The target is the heterocyst frequency control protein PatD, from Cyanobacteriota: MYMISALSNLRSQLQALETLARSANPSGRQLQEQFLLAQQHFQHQILPLGNELASLQPILTEMNRTLRLLAMDVAFLQAARQSSTTQQRQRQLIAKLEQLLGFCDALEQAIANST

The starting binder is this nanobody: QVQLVESGGGLVQPGGSLRLSCAASGFTFDDDNDNIAGWFRQAPGQGLEAVAAIVLGGGKLYYADSVKGRFTISRDNSKNTLYLQMNSLRAEDTAVYYCAADDDDSWDPENMFQYWGQGTLVTVSS

Folding the sequences together gives this model.
């Protein structure tokens, strides 16, 4: 119950981040601020679920890895000066956000299968 | 305790070259994990800017557009050292350069990188 609520919150934060990333001129500052909120929520509310339900650990490990790589896309989007670099970083960012949303689905399934 | 120590900064004319080094202790540049290491810079009166980064486990490279083709990030695992080769230097490259690293076992969610060096000054002046 609290696990599903925590996942719903993370999903909402990732969706907000994807909306920003899909905009025509994404603000690197807004992306970084929204990313840090999602990362804080993952670290404090989602990652510890692996201590309570070990079947989640492989999924949580991949989510953590994906978030760390996403942080690089956010940081280097702020350092983009050419439209081709901006578009490349946007595509990378969106791809990883879609992976993370898929991992949220997998976590929900794993929780349902264990309860 | 993790320490990162930068060296190699200095004064150079436009068009010149410098190689920055970042020696690590308590942290290993290791291919067996997803640790990330990189270089950031801060010019006078400016915010912190990402310059280059490497994901150690896969070797994926990131460069700011302003340095692509001129700067090369690399590492030497046997010396536990990260490098930034800076060629074709310009006045706008003048900044304090910081080495930064992120350990996947202790990633701090409030910072993108957990460990930072003290910085090394690069001045590009004619």
């Amino acid at each position: 119950m609290y696990m599903i609520s925590a996942l719903s919150n993370l999903r909402s934060q990732l969706q907000a981040l994807e909306t920003l990333a899909r905009s025509a001129n994404p603000s690197g500052r807004q992306l970084q601020e929204q990313f840090l909120l999602a990362q804080q929520h993952f670290q404090h509310q989602i990652l510890p679920l692996g201590n309570e339900l070990a079947s989640l650990q492989p999924i949580l490990t991949e989510m953590n890895r994906t978030l760390r790589l996403l942080a690089m896309d956010v940081a280097f989007l702020q350092a983009a000066r050419q439209s081709s670099t901006t578009q490349q970083r946007q595509r990378q960012l969106i791809a990883k956000l879609e992976q993370l949303l898929g991992f949220c689905d997998a976590l929900e399934q794993a929780i349902a299968n264990s309860t | 305790q993790v320490q990162l120590v930068e060296s190699g900064g200095g004064l150079v004319q436009p068009g010149g070259s410098l190689r920055l080094s970042c020696a690590a202790s308590g942290f290993t540049f290791d291919d067996d994990n997803d640790n990330i290491a990189g270089w950031f810079r801060q010019a006078p009166g400016q915010g912190l800017e990402a310059v280059a980064a490497i994901v150690l486990g896969g070797g994926k490279l990131y460069y700011a557009d302003s340095v692509k083709g001129r700067f090369t990030i690399s590492r030497d695992n046997s010396k536990n050292t990260l490098y930034l080769q800076m060629n074709s230097l310009r006045a706008e490259d003048t900044a304090v350069y910081y080495c930064a690293a992120d350990d996947d076992d202790s990633w701090d969610p409030e910072n993108m990188f957990q460990y930072w060096g003290q910085g090394t000054l690069v001045t590009v002046s004619s």

Every structure and outcome here is a computed prediction, not a measurement.

Our first candidate, the Asp34→Trp and Lys60→Glu variant (numbering sequentially along each chain), shows about the same predicted binding as its parent, the best design so far. Position 34 trades a salt bridge with target Arg65 and a backbone hydrogen bond to target Arg68 for packing against Arg65, perhaps an even exchange. Position 60 loses only a glancing contact. We carry edits forward only when they improve on the parent.

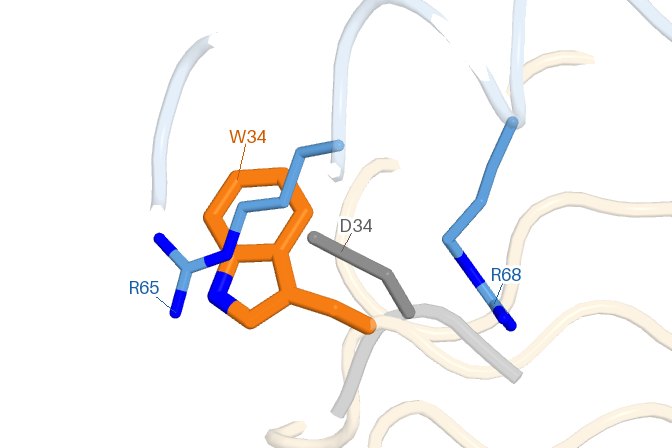
Asp34→Trp, with the old side chain gray, the new one orange, and target Arg65 and Arg68 blue. Only one of the repeated predictions is pictured each time, with dashes for its possible hydrogen bonds; the text follows the consensus of the predictions, so the two can differ.

In this binder, Ala53→Tyr with Trp107→Gln sharply reduces predicted binding. Ala53 sits against target Phe76 in the parent, and Trp107 against target Gln39, Leu67 and Arg68. The candidate cannot be placed reliably, so we can only suspect that tyrosine crowds a space suited to alanine.

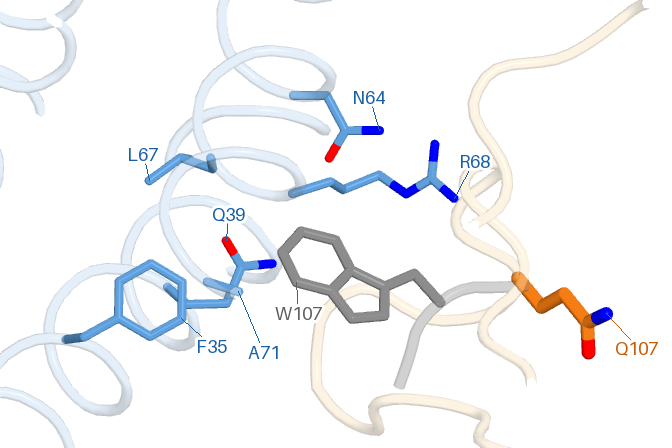
Trp107→Gln laid onto the parent's pose, near target Gln39, Leu67 and Arg68.

Under Lys60→Thr and Asp104→Glu, predicted binding is essentially unaffected. In CDR3, glutamate keeps the negative charge beside target Arg68, while position 60 gives up only a brush with target Gln92.

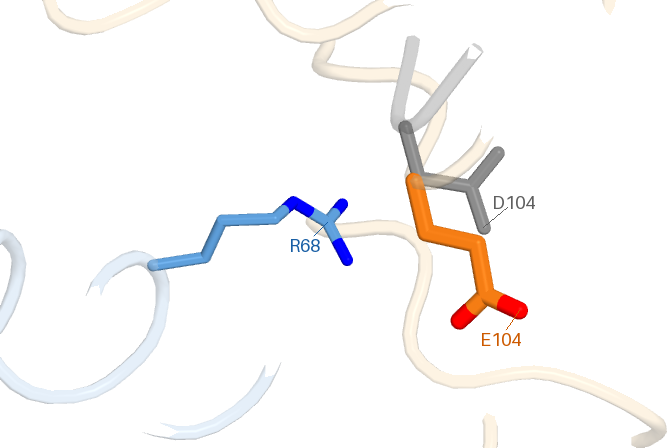
Asp104→Glu beside target Arg68.

The binder with Lys60→Thr, Trp107→Tyr and Met112→Val is predicted to roughly match the parent. Position 107 loses its packing, and valine only grazes target Ala71, where methionine also reached Gln32 and Ala75. Those two large CDR3 side chains may be dispensable.

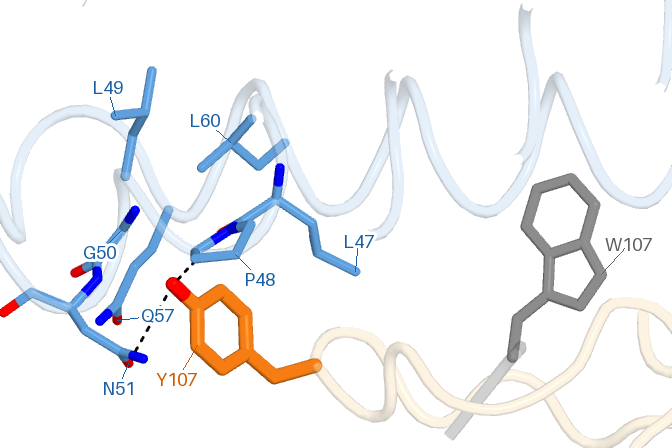
Trp107→Tyr, with the parent laid onto the new pose, and target Leu47, Gln57 and Leu60.

The Ile36→Arg and Tyr62→Phe variant shows greatly reduced predicted binding, with no trustworthy pose. In the parent, Ile36 of CDR1 lies against target Arg68 and Met72, and Tyr62 of CDR2 against target Met72 and Phe76. A new arginine could repel Arg68.

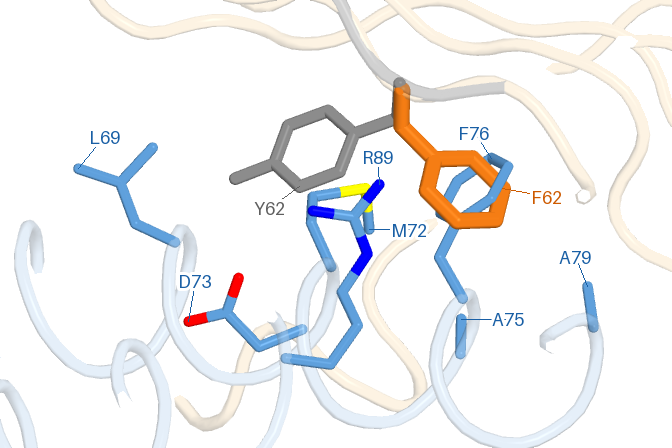
Tyr62→Phe laid onto the parent's pose, near target Met72 and Phe76.

Pairing Ile36→Val with Tyr62→Phe reduces predicted binding, though less severely. Only position 36 differs from the previous candidate, so valine appears better tolerated than arginine. The pose is again uncertain, and we cannot separate the shorter side chain from the missing tyrosine hydroxyl.

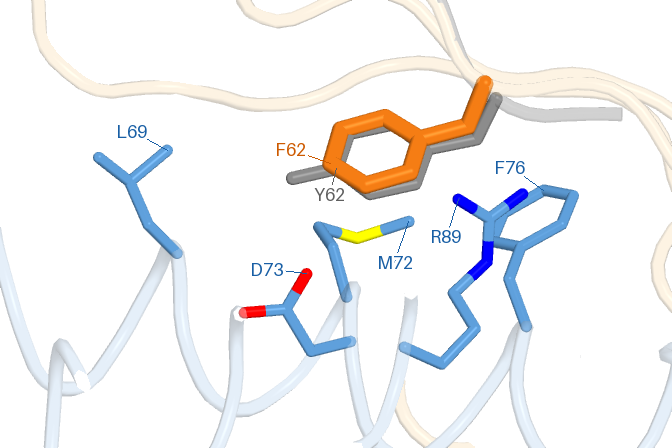
Tyr62→Phe among target Met72, Asp73, Phe76 and Arg89.

Under Asp104→Glu and Asn111→Tyr, predicted binding is better, and this candidate becomes the parent. The contacts don't explain it: Glu104 still rests on target Arg68, Tyr111 finds no steady partner, and binder Asp102 loses a backbone hydrogen bond.

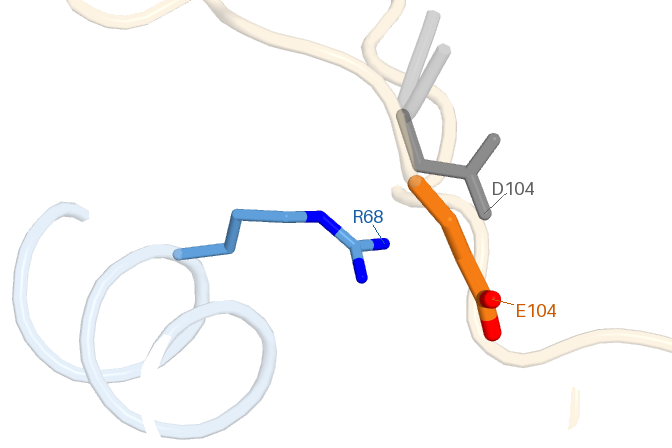
Asp104→Glu next to target Arg68.

The binder with Ser106→Thr and Asp108→Ala is predicted to outbind the parent, so we keep both edits. Thr106 makes no lasting contact, and Ala108 just reaches target Gln39 and Gln43. Shedding a charge may help this acidic loop settle, but neither edit is tested alone.

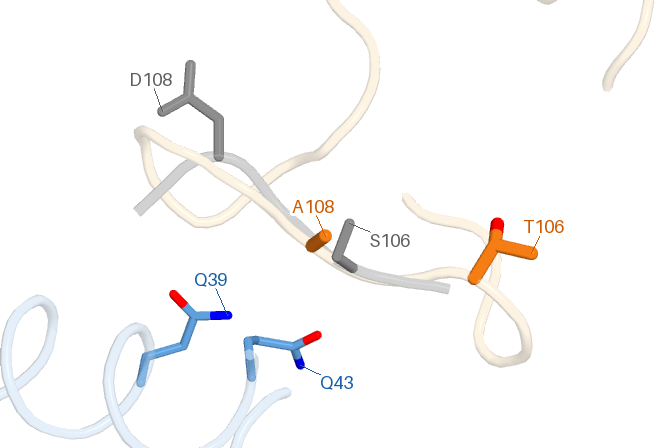
Ser106→Thr and Asp108→Ala, with the parent laid onto the new pose, and target Gln39 and Gln43.

The Tyr62→Leu and Tyr111→His variant shows much weaker predicted binding. Leucine still meets target Met72 and Phe76 but no longer reaches Arg89, and binder Phe113 comes off Met72. His111 loses a light touch on target Gln32. Either tyrosine may have been supporting the fit.

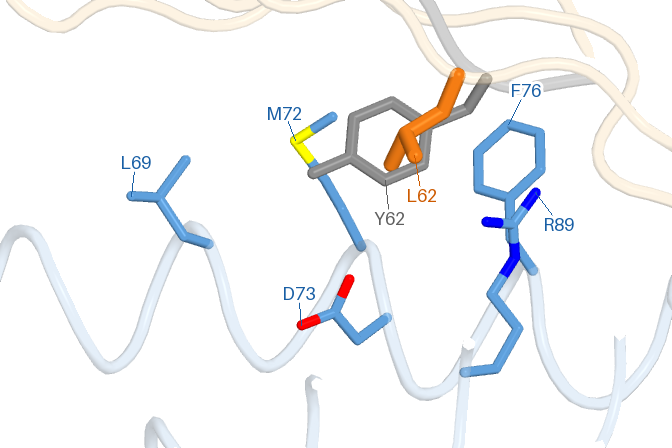
Tyr62→Leu with target Met72, Phe76 and Arg89.

In this binder, Asp34→Tyr, Glu104→Trp and Phe113→Trp greatly reduce predicted binding. The parent's Asp34 and Glu104 form salt bridges with target Arg65 and Arg68, and both vanish, along with the packing of binder Trp107. Position 113 stays on target Met72. The new aromatic contacts seem a poor substitute for paired charges.

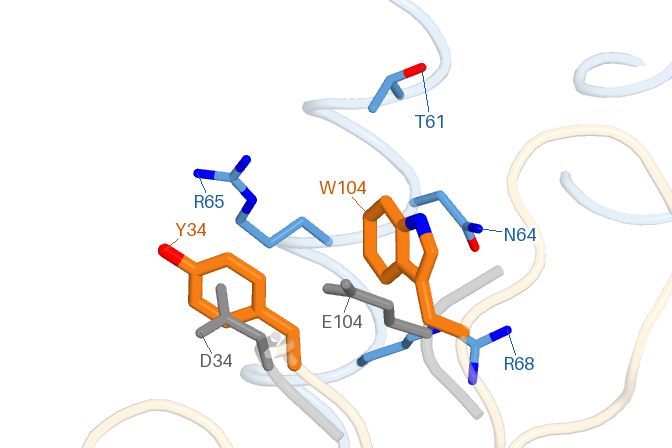
Glu104→Trp and Asp34→Tyr with target Thr61, Asn64, Arg65 and Arg68.

Under Glu104→Tyr and Glu110→Trp, predicted binding is worse. Again position 104 loses its salt bridge. Trp110 gains backbone hydrogen bonds and settles on target Leu67 and Arg68, but binder Trp107 leaves those residues, so one tryptophan may simply displace the other.

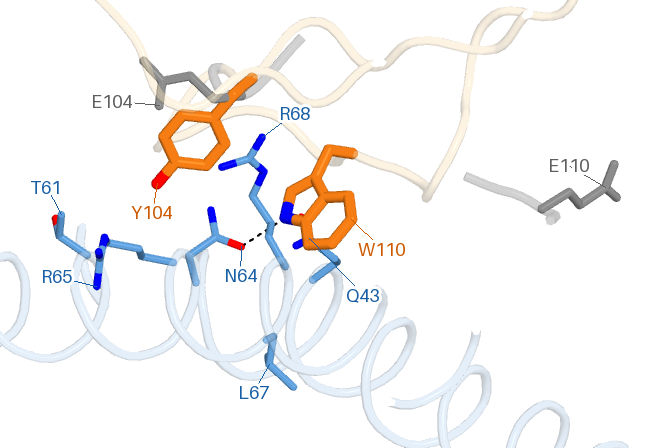
Glu110→Trp and Glu104→Tyr, with the parent laid onto the new pose, and target Gln43, Leu67 and Arg68.

The binder with Val55→Leu and Ala108→Asn is predicted to underperform the parent. Both larger side chains make fuller contact, Leu55 with target Leu69 and Asn108 with target Gln43, so the contacts leave this loss unexplained.

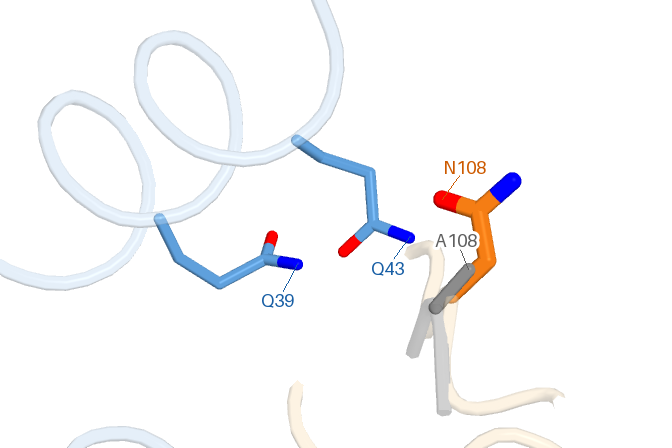
Ala108→Asn near target Gln39 and Gln43.

The Lys60→Ser, Tyr62→Ile and Met112→Phe variant shows reduced predicted binding. Serine removes a positive charge near target Lys96, isoleucine keeps tyrosine's partners, and phenylalanine adds target Phe35. However, the binder's framework Asp65 loses its backbone hydrogen bond to target Ala79, which may outweigh those gains.

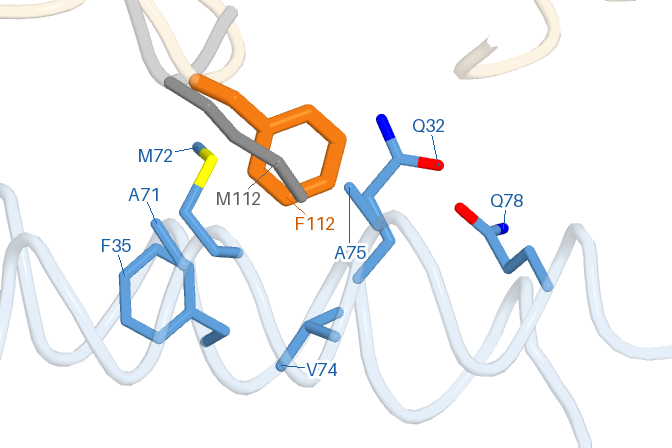
Met112→Phe among target Gln32, Phe35, Ala71, Val74 and Ala75.

Together, Ile36→Met, Trp107→Ile and Met112→Val boost predicted binding, and all three pass into the parent. Met36 keeps the packing on target Arg68 and Met72, while positions 107 and 112 largely withdraw. Binder Asp103 gains a backbone hydrogen bond to Arg68, and binder Ala108 closes on target Gln43. Perhaps smaller side chains let CDR3 reseat, or flexible methionine fits better.

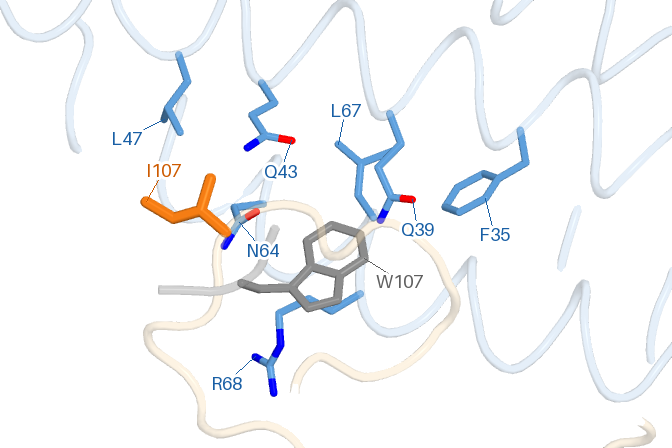
Trp107→Ile with target Gln39, Gln43, Leu67 and Arg68.

Under Val55→Met and Pro109→Gln, predicted binding is worse. Valine touches target Leu69 and Met72, whereas methionine keeps only Leu69. Binder Ala108 also leaves target Gln43, possibly because the loop loosens without its proline.

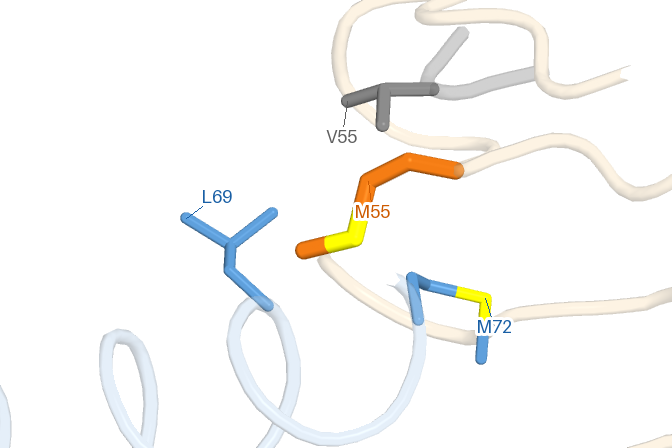
Val55→Met beside target Leu69 and Met72.

The binder with Met36→Glu and Thr106→Trp falls far below the parent in predicted binding, and its pose is unreliable. Glutamate might bury a charge against target Met72, or tryptophan might not fit where threonine skims target Asn64 and Arg68.

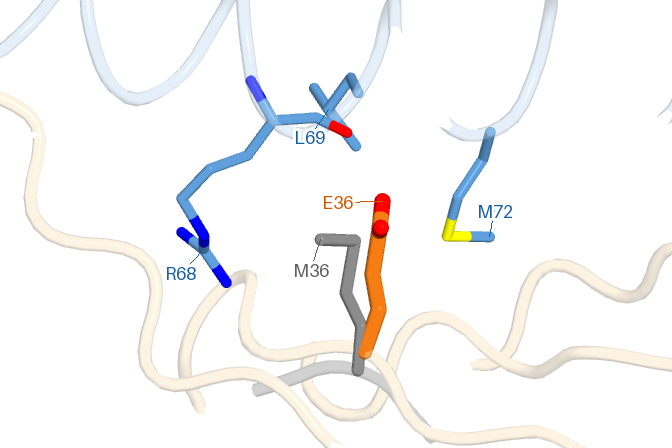
Met36→Glu laid onto the parent's pose, near target Arg68, Leu69 and Met72.

The Tyr62→Pro and Ala108→Tyr variant shows greatly reduced predicted binding. Proline keeps target Phe76 but loses Met72, and may distort the CDR2 backbone. Tyr108 makes only faint contacts, and binder Asp103 loses its hydrogen bond to target Arg68.

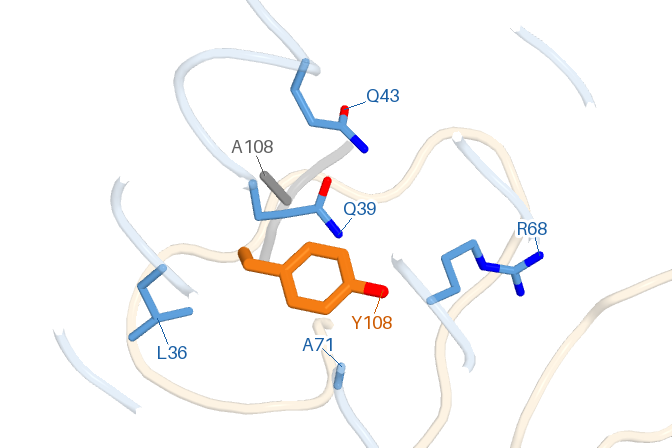
Ala108→Tyr, with the parent laid onto the new pose, and target Leu36, Gln39 and Gln43.

In this binder, Asp103→Pro, Ile107→Tyr and Ala108→Ser sharply reduce predicted binding. Pro103 retains the backbone hydrogen bond to target Arg68, and Tyr107 takes over target Gln43 from position 108. These contacts hardly explain the drop, though proline does remove a negative charge and constrain the loop.

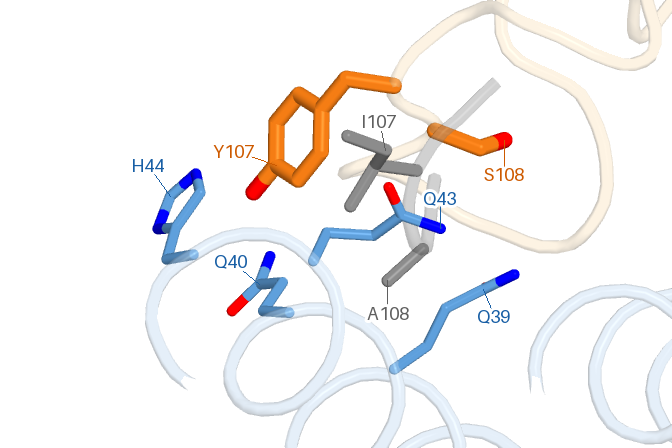
Ile107→Tyr and Ala108→Ser, with the parent laid onto the new pose, and target Gln39 and Gln43.

So our best design carries Ile36→Met, Asp104→Glu, Ser106→Thr, Trp107→Ile, Asp108→Ala, Asn111→Tyr and Met112→Val. It is predicted to bind far better than the start, with moderate confidence in the modelled interface.

Here is its sequence: QVQLVESGGGLVQPGGSLRLSCAASGFTFDDDNDNMAGWFRQAPGQGLEAVAAIVLGGGKLYYADSVKGRFTISRDNSKNTLYLQMNSLRAEDTAVYYCAADDEDTIAPEYVFQYWGQGTLVTVSS

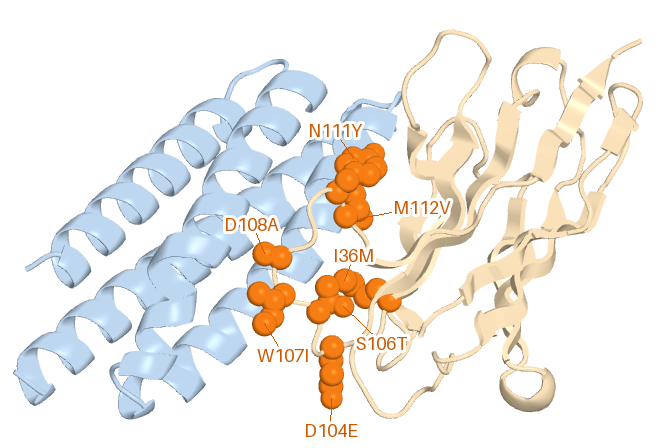
The final complex, with the target pale blue, the binder pale orange, and side chains that differ from the start as orange spheres.

What does PatD want from a binder? The predictions favor hydrophobic cover over its helical Leu69, Met72 and Phe76, supplied by binder Met36, Ala50, Ala53, Val55, Tyr62 and Phe113. Around that patch they favor acids facing arginines: binder Asp34 at target Arg65, Asp102 and Glu104 near target Arg68, and Glu49 at target Arg81. Binder Asp65 hydrogen-bonds to the target between Ala79 and Thr85, although no edit tests these framework contacts. In CDR3, the favored combination has isoleucine at 107, valine at 112, Ala108 against target Gln43 and Tyr111 against target Gln32.

Because the edits come in groups, what to avoid is an inference. The predictions disfavor candidates that put a charge at binder position 36, enlarge Ala53, Val55 or Ala108, replace Tyr62, or swap the acid at 104 for an aromatic ring.